# Fitting a nanobody to a helix, a strand edge and a tail

How does a binder grip a surface where much of the available chemistry is backbone? This site on the bacterial UPF0102 protein KDI11_04510 combines a helix rich in small residues, a strand edge and a C-terminal tail. Hydrophobic side chains lie among them, and glutamates sit at the margins. A nanobody has to cover the greasy parts while giving partners to the polar groups it buries.

Target sequence: MSRPVKEAAYQRGVAAEQVAARYLQRQGYKILEQRYKTRVGEIDLIVRRGEMLVFVEVKAHKDPESALYAVTPRTRRRIEAAAGQYLADHEEVCGFSMRFDVIVVPPESLAESLKEKRNLLGADRERLLHHLDNAWLSGQ

Starting nanobody: QVQLVESGGGLVQAGGSLRLSCAASGFTYRPFQMAWYRQAPGKEREWVAAILSLNDITKYADSVKGRFTISRDNAKNTVYLQMNSLKPEDTAVYYCYVGGVERYWGQGTQVTVSA

In silico complex, binder last:
């Protein structure tokens, strides 16, 4: 019972992250890390564009308002802690500007990804997601 | 608006100490990094020390390790550079840097170390 539910949730998370990653690449970002894990927290995507470093939380939600609500203060603190570890380990980006983003992947975009694994990304699917740049500020 | 004001520079003899301060104001969030850079005459600006605001990890250029200490006061939003065992080659204009959503630089403070 719980195993099929956990596997479906895991597949939704992976699919959402793949949609978000391809969207970011089409917007000119370079993917530095996917599923960056530390002892103190984790970050779904770490990307850069020029000298701008972005820590991205991906949420599979129907709308941006519910997605932002799901990014709790505890989740923010864990993402911020992991970001600090990343900066400590990667001196090459320490002079960059930096921000925290949320990408919201709605169910219709996610369900399409699950049905067509070979076609996870497309302009239509990317139009359905919401990219909330600078979604929160550190220490808030 | 965001402002960075450095202080604490001056003339000191080799082997002496100075403490630089950078008072940051106008931030509505916690910056990710606070750092010191320096620029000697005829040279390019170089990184000296940084403190990562999110986890307080400190990092130093090899040329200053063991002699310089970076620290911060969160209540005053101020970063410090304690410079000990100063050498003539430490002579430079020292710049405060704060990295966040935008990147901010102070106007610099002169440090001169005489032989």

Numbering runs sequentially along each chain, not by an antibody scheme. All structures and binding effects here come from computation, not experiment. Every mutation is in the nanobody, and each design is compared with the baseline, the best design so far.

## The binding loops and the hydrophobic patch

What happens with T28S in CDR1 and N55S in CDR2?

Prediction: The design scores below the baseline, and no reliable complex emerges. T28 bonds through its backbone to the target's Q140, while N55 rests on the target's helix at G84 and hydrogen-bonds to its backbone. Serine may be too short to replace asparagine there, but the two mutations cannot be judged separately.

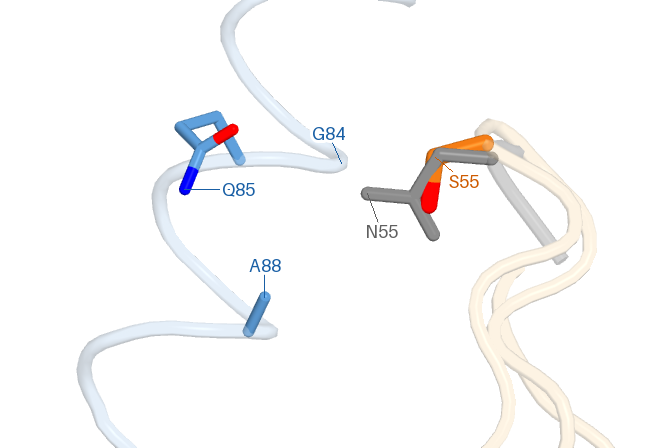
N55S beside the target's G84, Q85 and A88, with the old side chain gray, the new one orange and target residues blue. These views use one predicted model apiece and draw its polar contacts as dashes; some don't hold up in repeat predictions, and the text doesn't count them.

What does Q33I do in CDR1?

Prediction: Computed binding goes up, and this becomes the baseline. Both side chains pack against the target's C94, but isoleucine probably suits that nonpolar neighbor better than an amide does. Next door, the binder's F32 gains the target's L87 and leaves S138. The binder's R103 loses packing on the target's E51 but keeps their salt bridge.

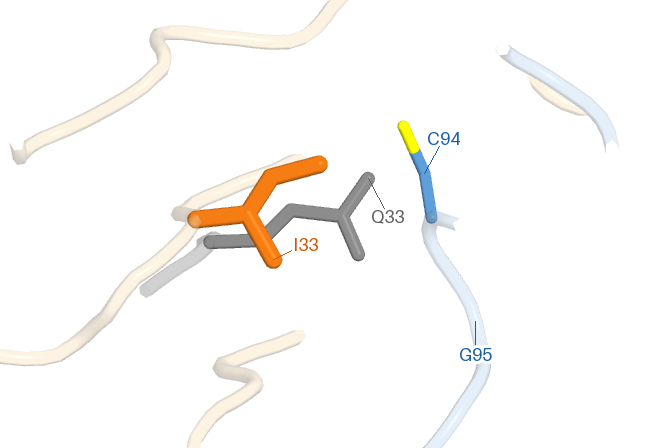
Q33I with the target's C94 and G95.

How does G99P fare in CDR3?

Prediction: It underperforms in silico. Glycine makes no lasting contact, whereas proline touches the target's M98. However, the binder's F32 shifts from the target's F55 and M98 toward E80, A83 and S138, and the binder's R30 loses packing on S138. The rigid ring may crowd F32 out of its hydrophobic seat.

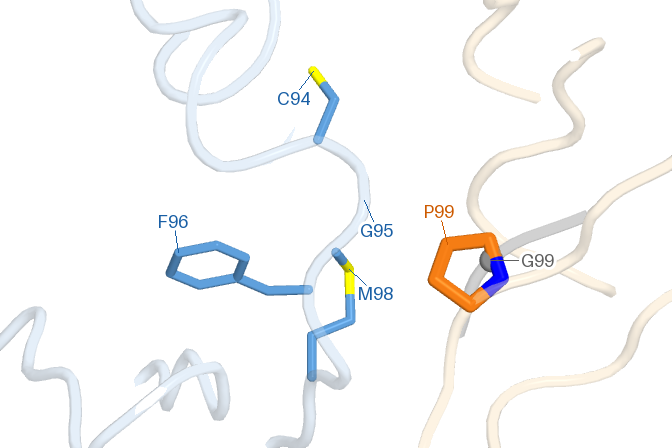
G99P with the target's C94, G95, F96 and M98.

What about F32L in CDR1 together with L52M in CDR2?

Prediction: The pair ranks worse. Leucine keeps the target's M98 and F100 but loses F55 and L87. Methionine retains the target's L87 and A88 and adds G84. Among other shifts, the binder's N55 loses its hydrogen bond and K59 stops packing on the target's E91. Those losses may outweigh the gains, though neither mutation is isolated.

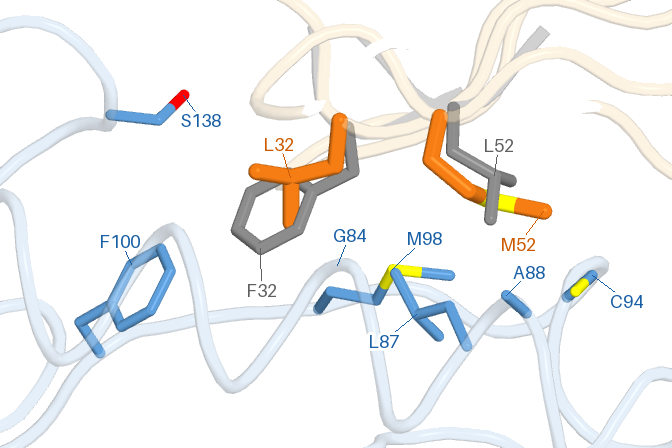
F32L and L52M with target residues including G84, L87, A88, M98 and F100.

## Around the end of the helix

What follows from I33V in CDR1 plus K59T in CDR2?

Prediction: The design scores far below the baseline, with no dependable pose. Valine offers less bulk where I33 meets the target's C94. K59 hydrogen-bonds to the backbone of the target's A88 and forms a salt bridge with E91, and threonine has neither its reach nor its charge. Either change could be responsible.

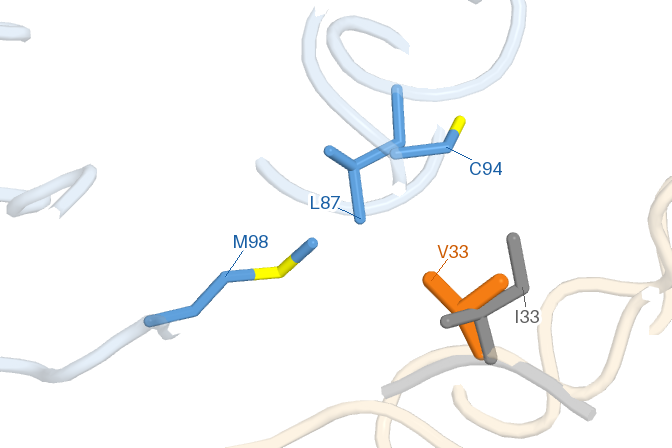
I33V with the target's L87, C94 and M98.

How does the interface respond to I57S in CDR2?

Prediction: Computed binding drops sharply, and the placement becomes uncertain. I57 lies against the target's A88. Alanine projects so little from a helix that its partner must supply the bulk, which a small, polar serine probably cannot do.

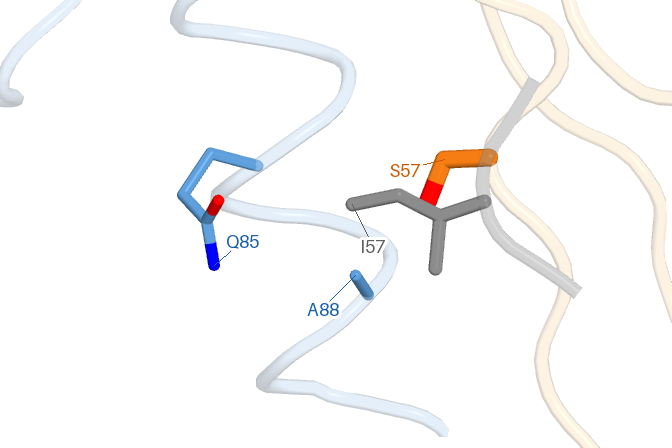
I57S with the target's Q85 and A88.

## CDR3 and the strand edge

What is the effect of R103Q in CDR3?

Prediction: Predicted affinity is lower. Arginine forms a salt bridge with the target's E51, hydrogen-bonds to the backbone of G95 and lies along F96 and S97. Shorter, neutral glutamine only grazes those last three residues and gives up the salt bridge, suggesting that charge and length both matter.

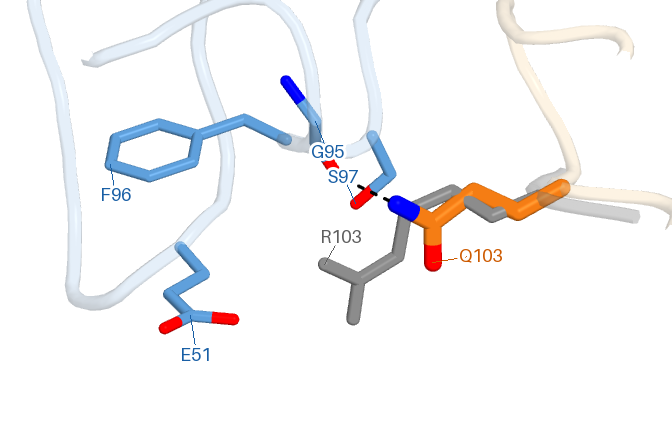
R103Q with the target's E51, G95, F96 and S97.

Where does N55G in CDR2 with G100S in CDR3 land?

Prediction: It lands below the baseline. Glycine at 55 loses the hold on the target's G84, while serine at 100 simply keeps the existing backbone bond to the target's M98. The binder's T28 also loses its bond to the target's Q140, and F32 shifts away from the target's F55. The missing asparagine is a plausible cause, but is not tested alone.

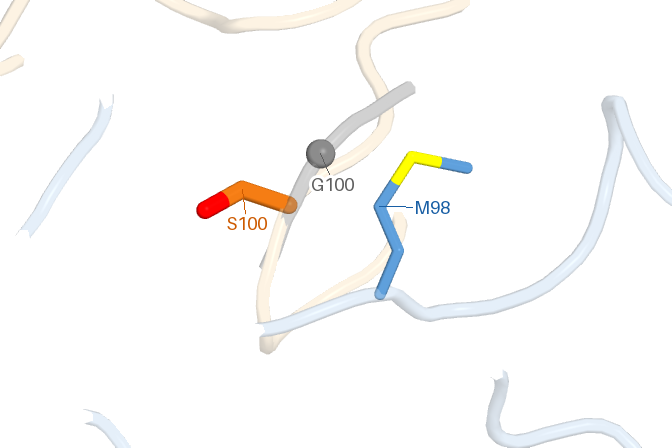
G100S with the target's M98.

What does Y97K bring to CDR3?

Prediction: The design ranks far worse and has no convincing pose. Y97 hydrogen-bonds to the backbone of the target's G95. Lysine can donate hydrogen bonds too, but a flexible, charged chain may be a poor substitute for a ring that holds its hydroxyl in place.

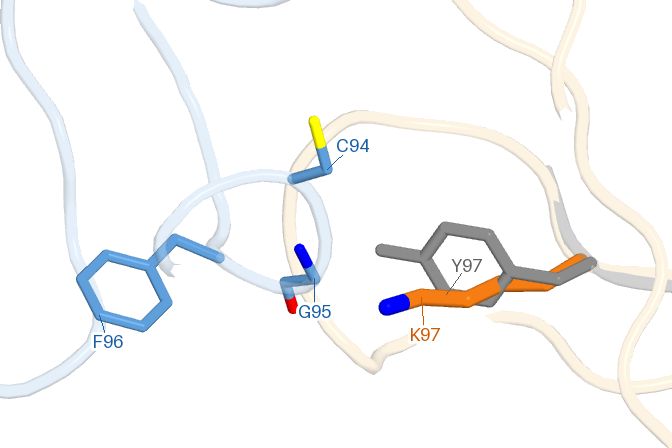
Y97K laid onto the baseline's pose, with the target's C94, G95 and F96.

What if N55G is paired with G100N?

Prediction: The pair underperforms badly in silico, leaving the binding mode unresolved. The baseline's bonds from these positions go to the target's G84 and M98. Since N55G with serine at 100 fares less poorly, asparagine seems the poorer fit at 100 in this background. No contacts are available to show why.

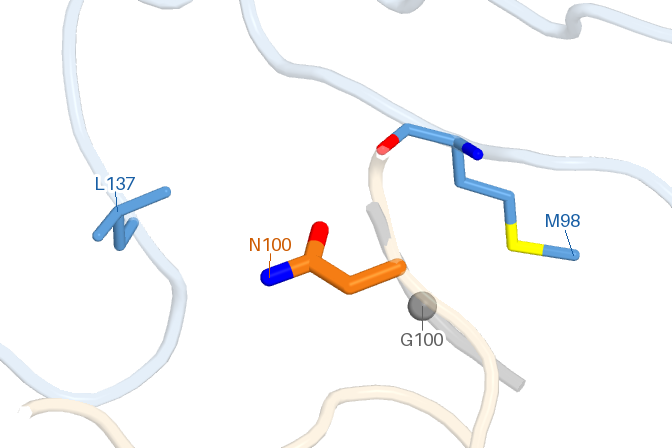
G100N with the target's M98 and L137.

How does R103F compare in CDR3?

Prediction: Predicted affinity is much lower, without a trustworthy complex. Phenylalanine might seem a natural partner for the target's F96, but it can replace neither arginine's salt bridge to the target's E51 nor its hydrogen bond to G95.

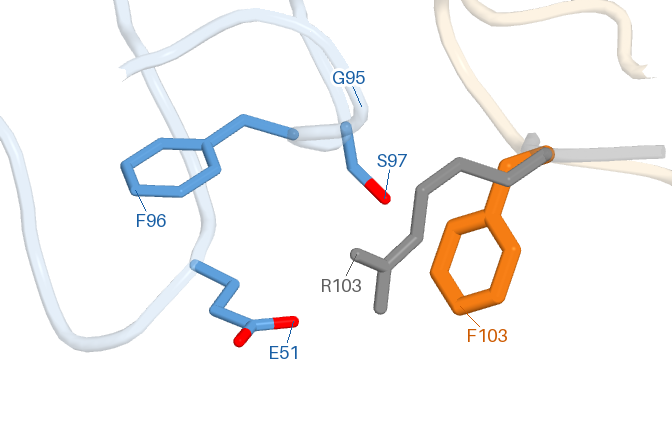
R103F with the target's E51, G95, F96 and S97.

## The helix face and its surroundings

What does N55T do in CDR2?

Prediction: Computed binding goes down. Threonine still packs on the target's G84, but the hydrogen bond to that backbone disappears. This single mutation suggests that asparagine's amide matters, consistent with the designs carrying serine or glycine here.

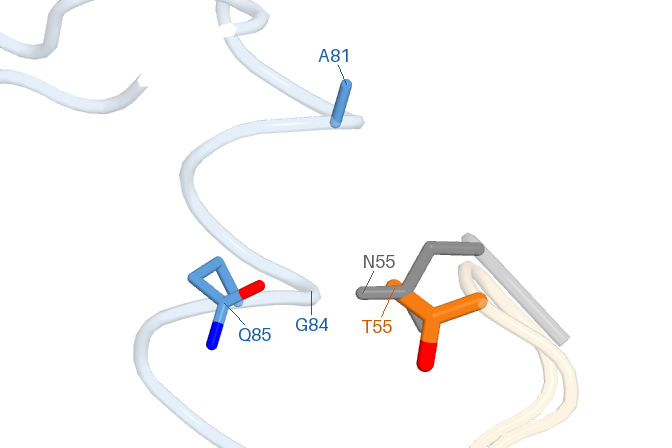
N55T with the target's A81, G84 and Q85.

And R103Y in CDR3?

Prediction: It scores far below the baseline, again without a settled pose. Tyrosine has a hydroxyl but no positive charge for the target's E51. Both aromatics fare worse than glutamine, so a rigid ring may add a shape mismatch to the lost salt bridge.

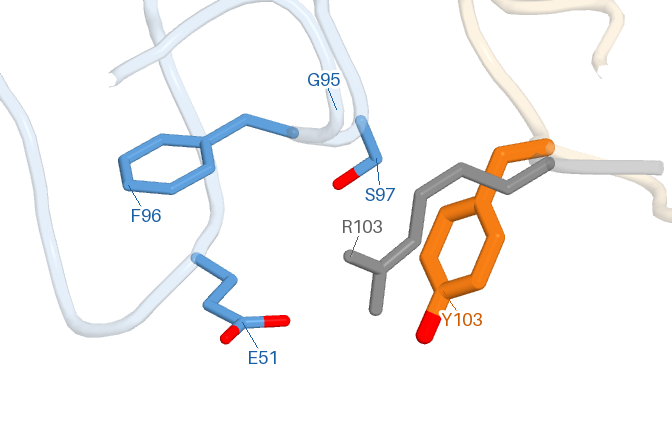
R103Y with the target's E51, G95, F96 and S97.

What comes of L54R in CDR2?

Prediction: The design ranks far worse, and its docking is uncertain. L54 packs on the target's E80 and G84. Arginine could in principle pair with that glutamate, but the result suggests that compact nonpolar cover suits this spot better than a long, charged chain.

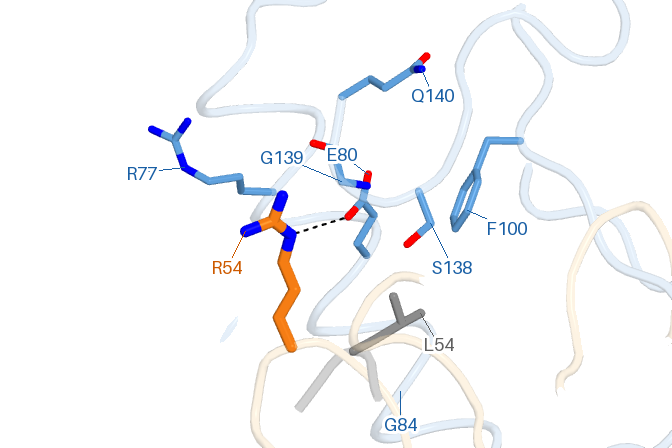
L54R with target residues including R77, E80, G84 and F100.

What happens with F32M in CDR1 and L52I in CDR2?

Prediction: The pair outperforms the baseline in silico and replaces it. Methionine keeps the target's F55, M98 and F100, though not L87. Isoleucine holds the target's L87 and A88 and adds G84, while the binder's L54 gains A83. Unlike the F32L and L52M pair, this one preserves the contact with the target's F55 and the binder's N55 hydrogen bond. That may explain the difference, but neither mutation can take the credit alone.

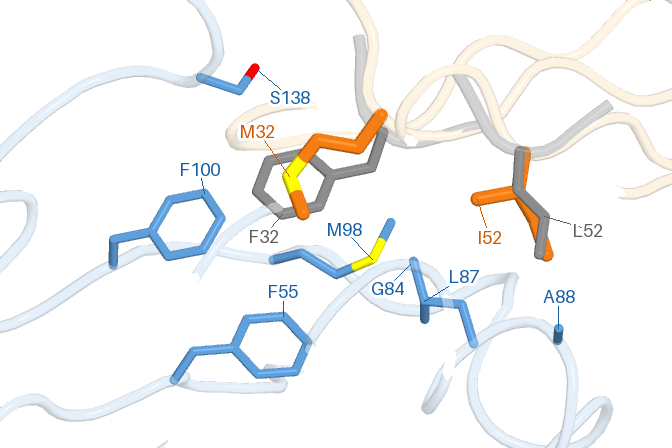
F32M and L52I with target residues including F55, G84, L87, M98 and F100.

How does G100H fare in CDR3?

Prediction: Predicted affinity is higher, and the mutation is kept. Histidine retains glycine's backbone pairing with the target's M98, adds hydrogen bonds to the backbones of M98 and S138, and packs on the target's F100, L137 and S138. The binder's I33 gains the target's L87 and M98, and V101 bonds to S97, although M32 leaves the target's F55. The polar ring appears to bridge strand and tail, which serine does not. Serine and asparagine appear only alongside N55G, however, so the comparison is imperfect.

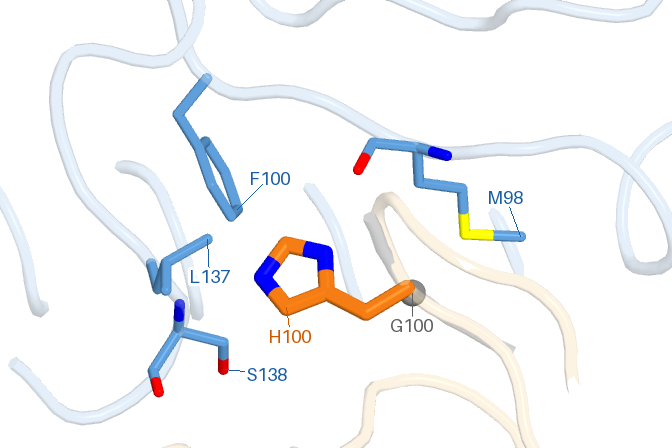
G100H with the target's M98, F100, L137 and S138.

## What this target wants

The best design carries F32M, Q33I, L52I and G100H. It ranks far better than the start, and its interface is predicted with confidence.

Final nanobody: QVQLVESGGGLVQAGGSLRLSCAASGFTYRPMIMAWYRQAPGKEREWVAAIISLNDITKYADSVKGRFTISRDNAKNTVYLQMNSLKPEDTAVYYCYVGHVERYWGQGTQVTVSA

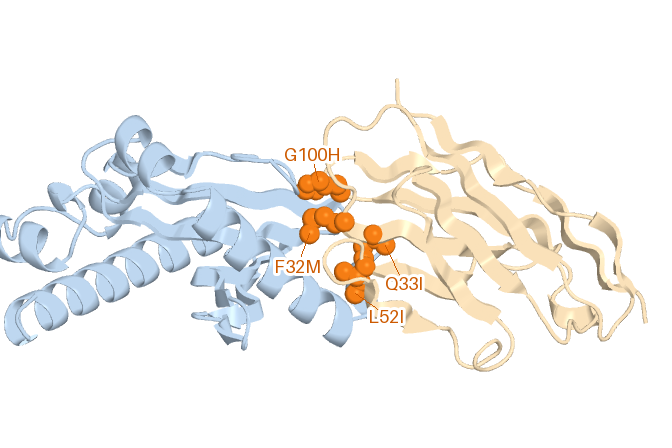
The whole final complex, with the target pale blue, the binder pale orange and side chains that differ from the start as orange spheres.

The predictions favor hydrophobic side chains at binder positions 32 and 33, over the target's L87, C94, M98 and F100. Shape seems to matter, since methionine at 32 and isoleucine at 52 gain only as a tested pair. Along the target's helix, they favor aliphatic bulk at binder positions 52, 54 and 57, with N55 and K59 bonding to the backbone and K59 also pairing with the target's E91. The case for K59 rests on its contacts and a double mutation.

At the strand edge, they favor the binder's Y97 for the backbone of the target's G95, R103 for the target's E51, and H100 to link strand and tail. The binder's T28 and R30 hold that tail through backbone hydrogen bonds.

The predictions argue against proline at 99, positive charge at 54 or 97, serine at 57, smaller replacements for N55, and neutral or aromatic replacements for R103. Overall, they favor fuller packing that leaves the backbone hydrogen bonds and salt bridges intact.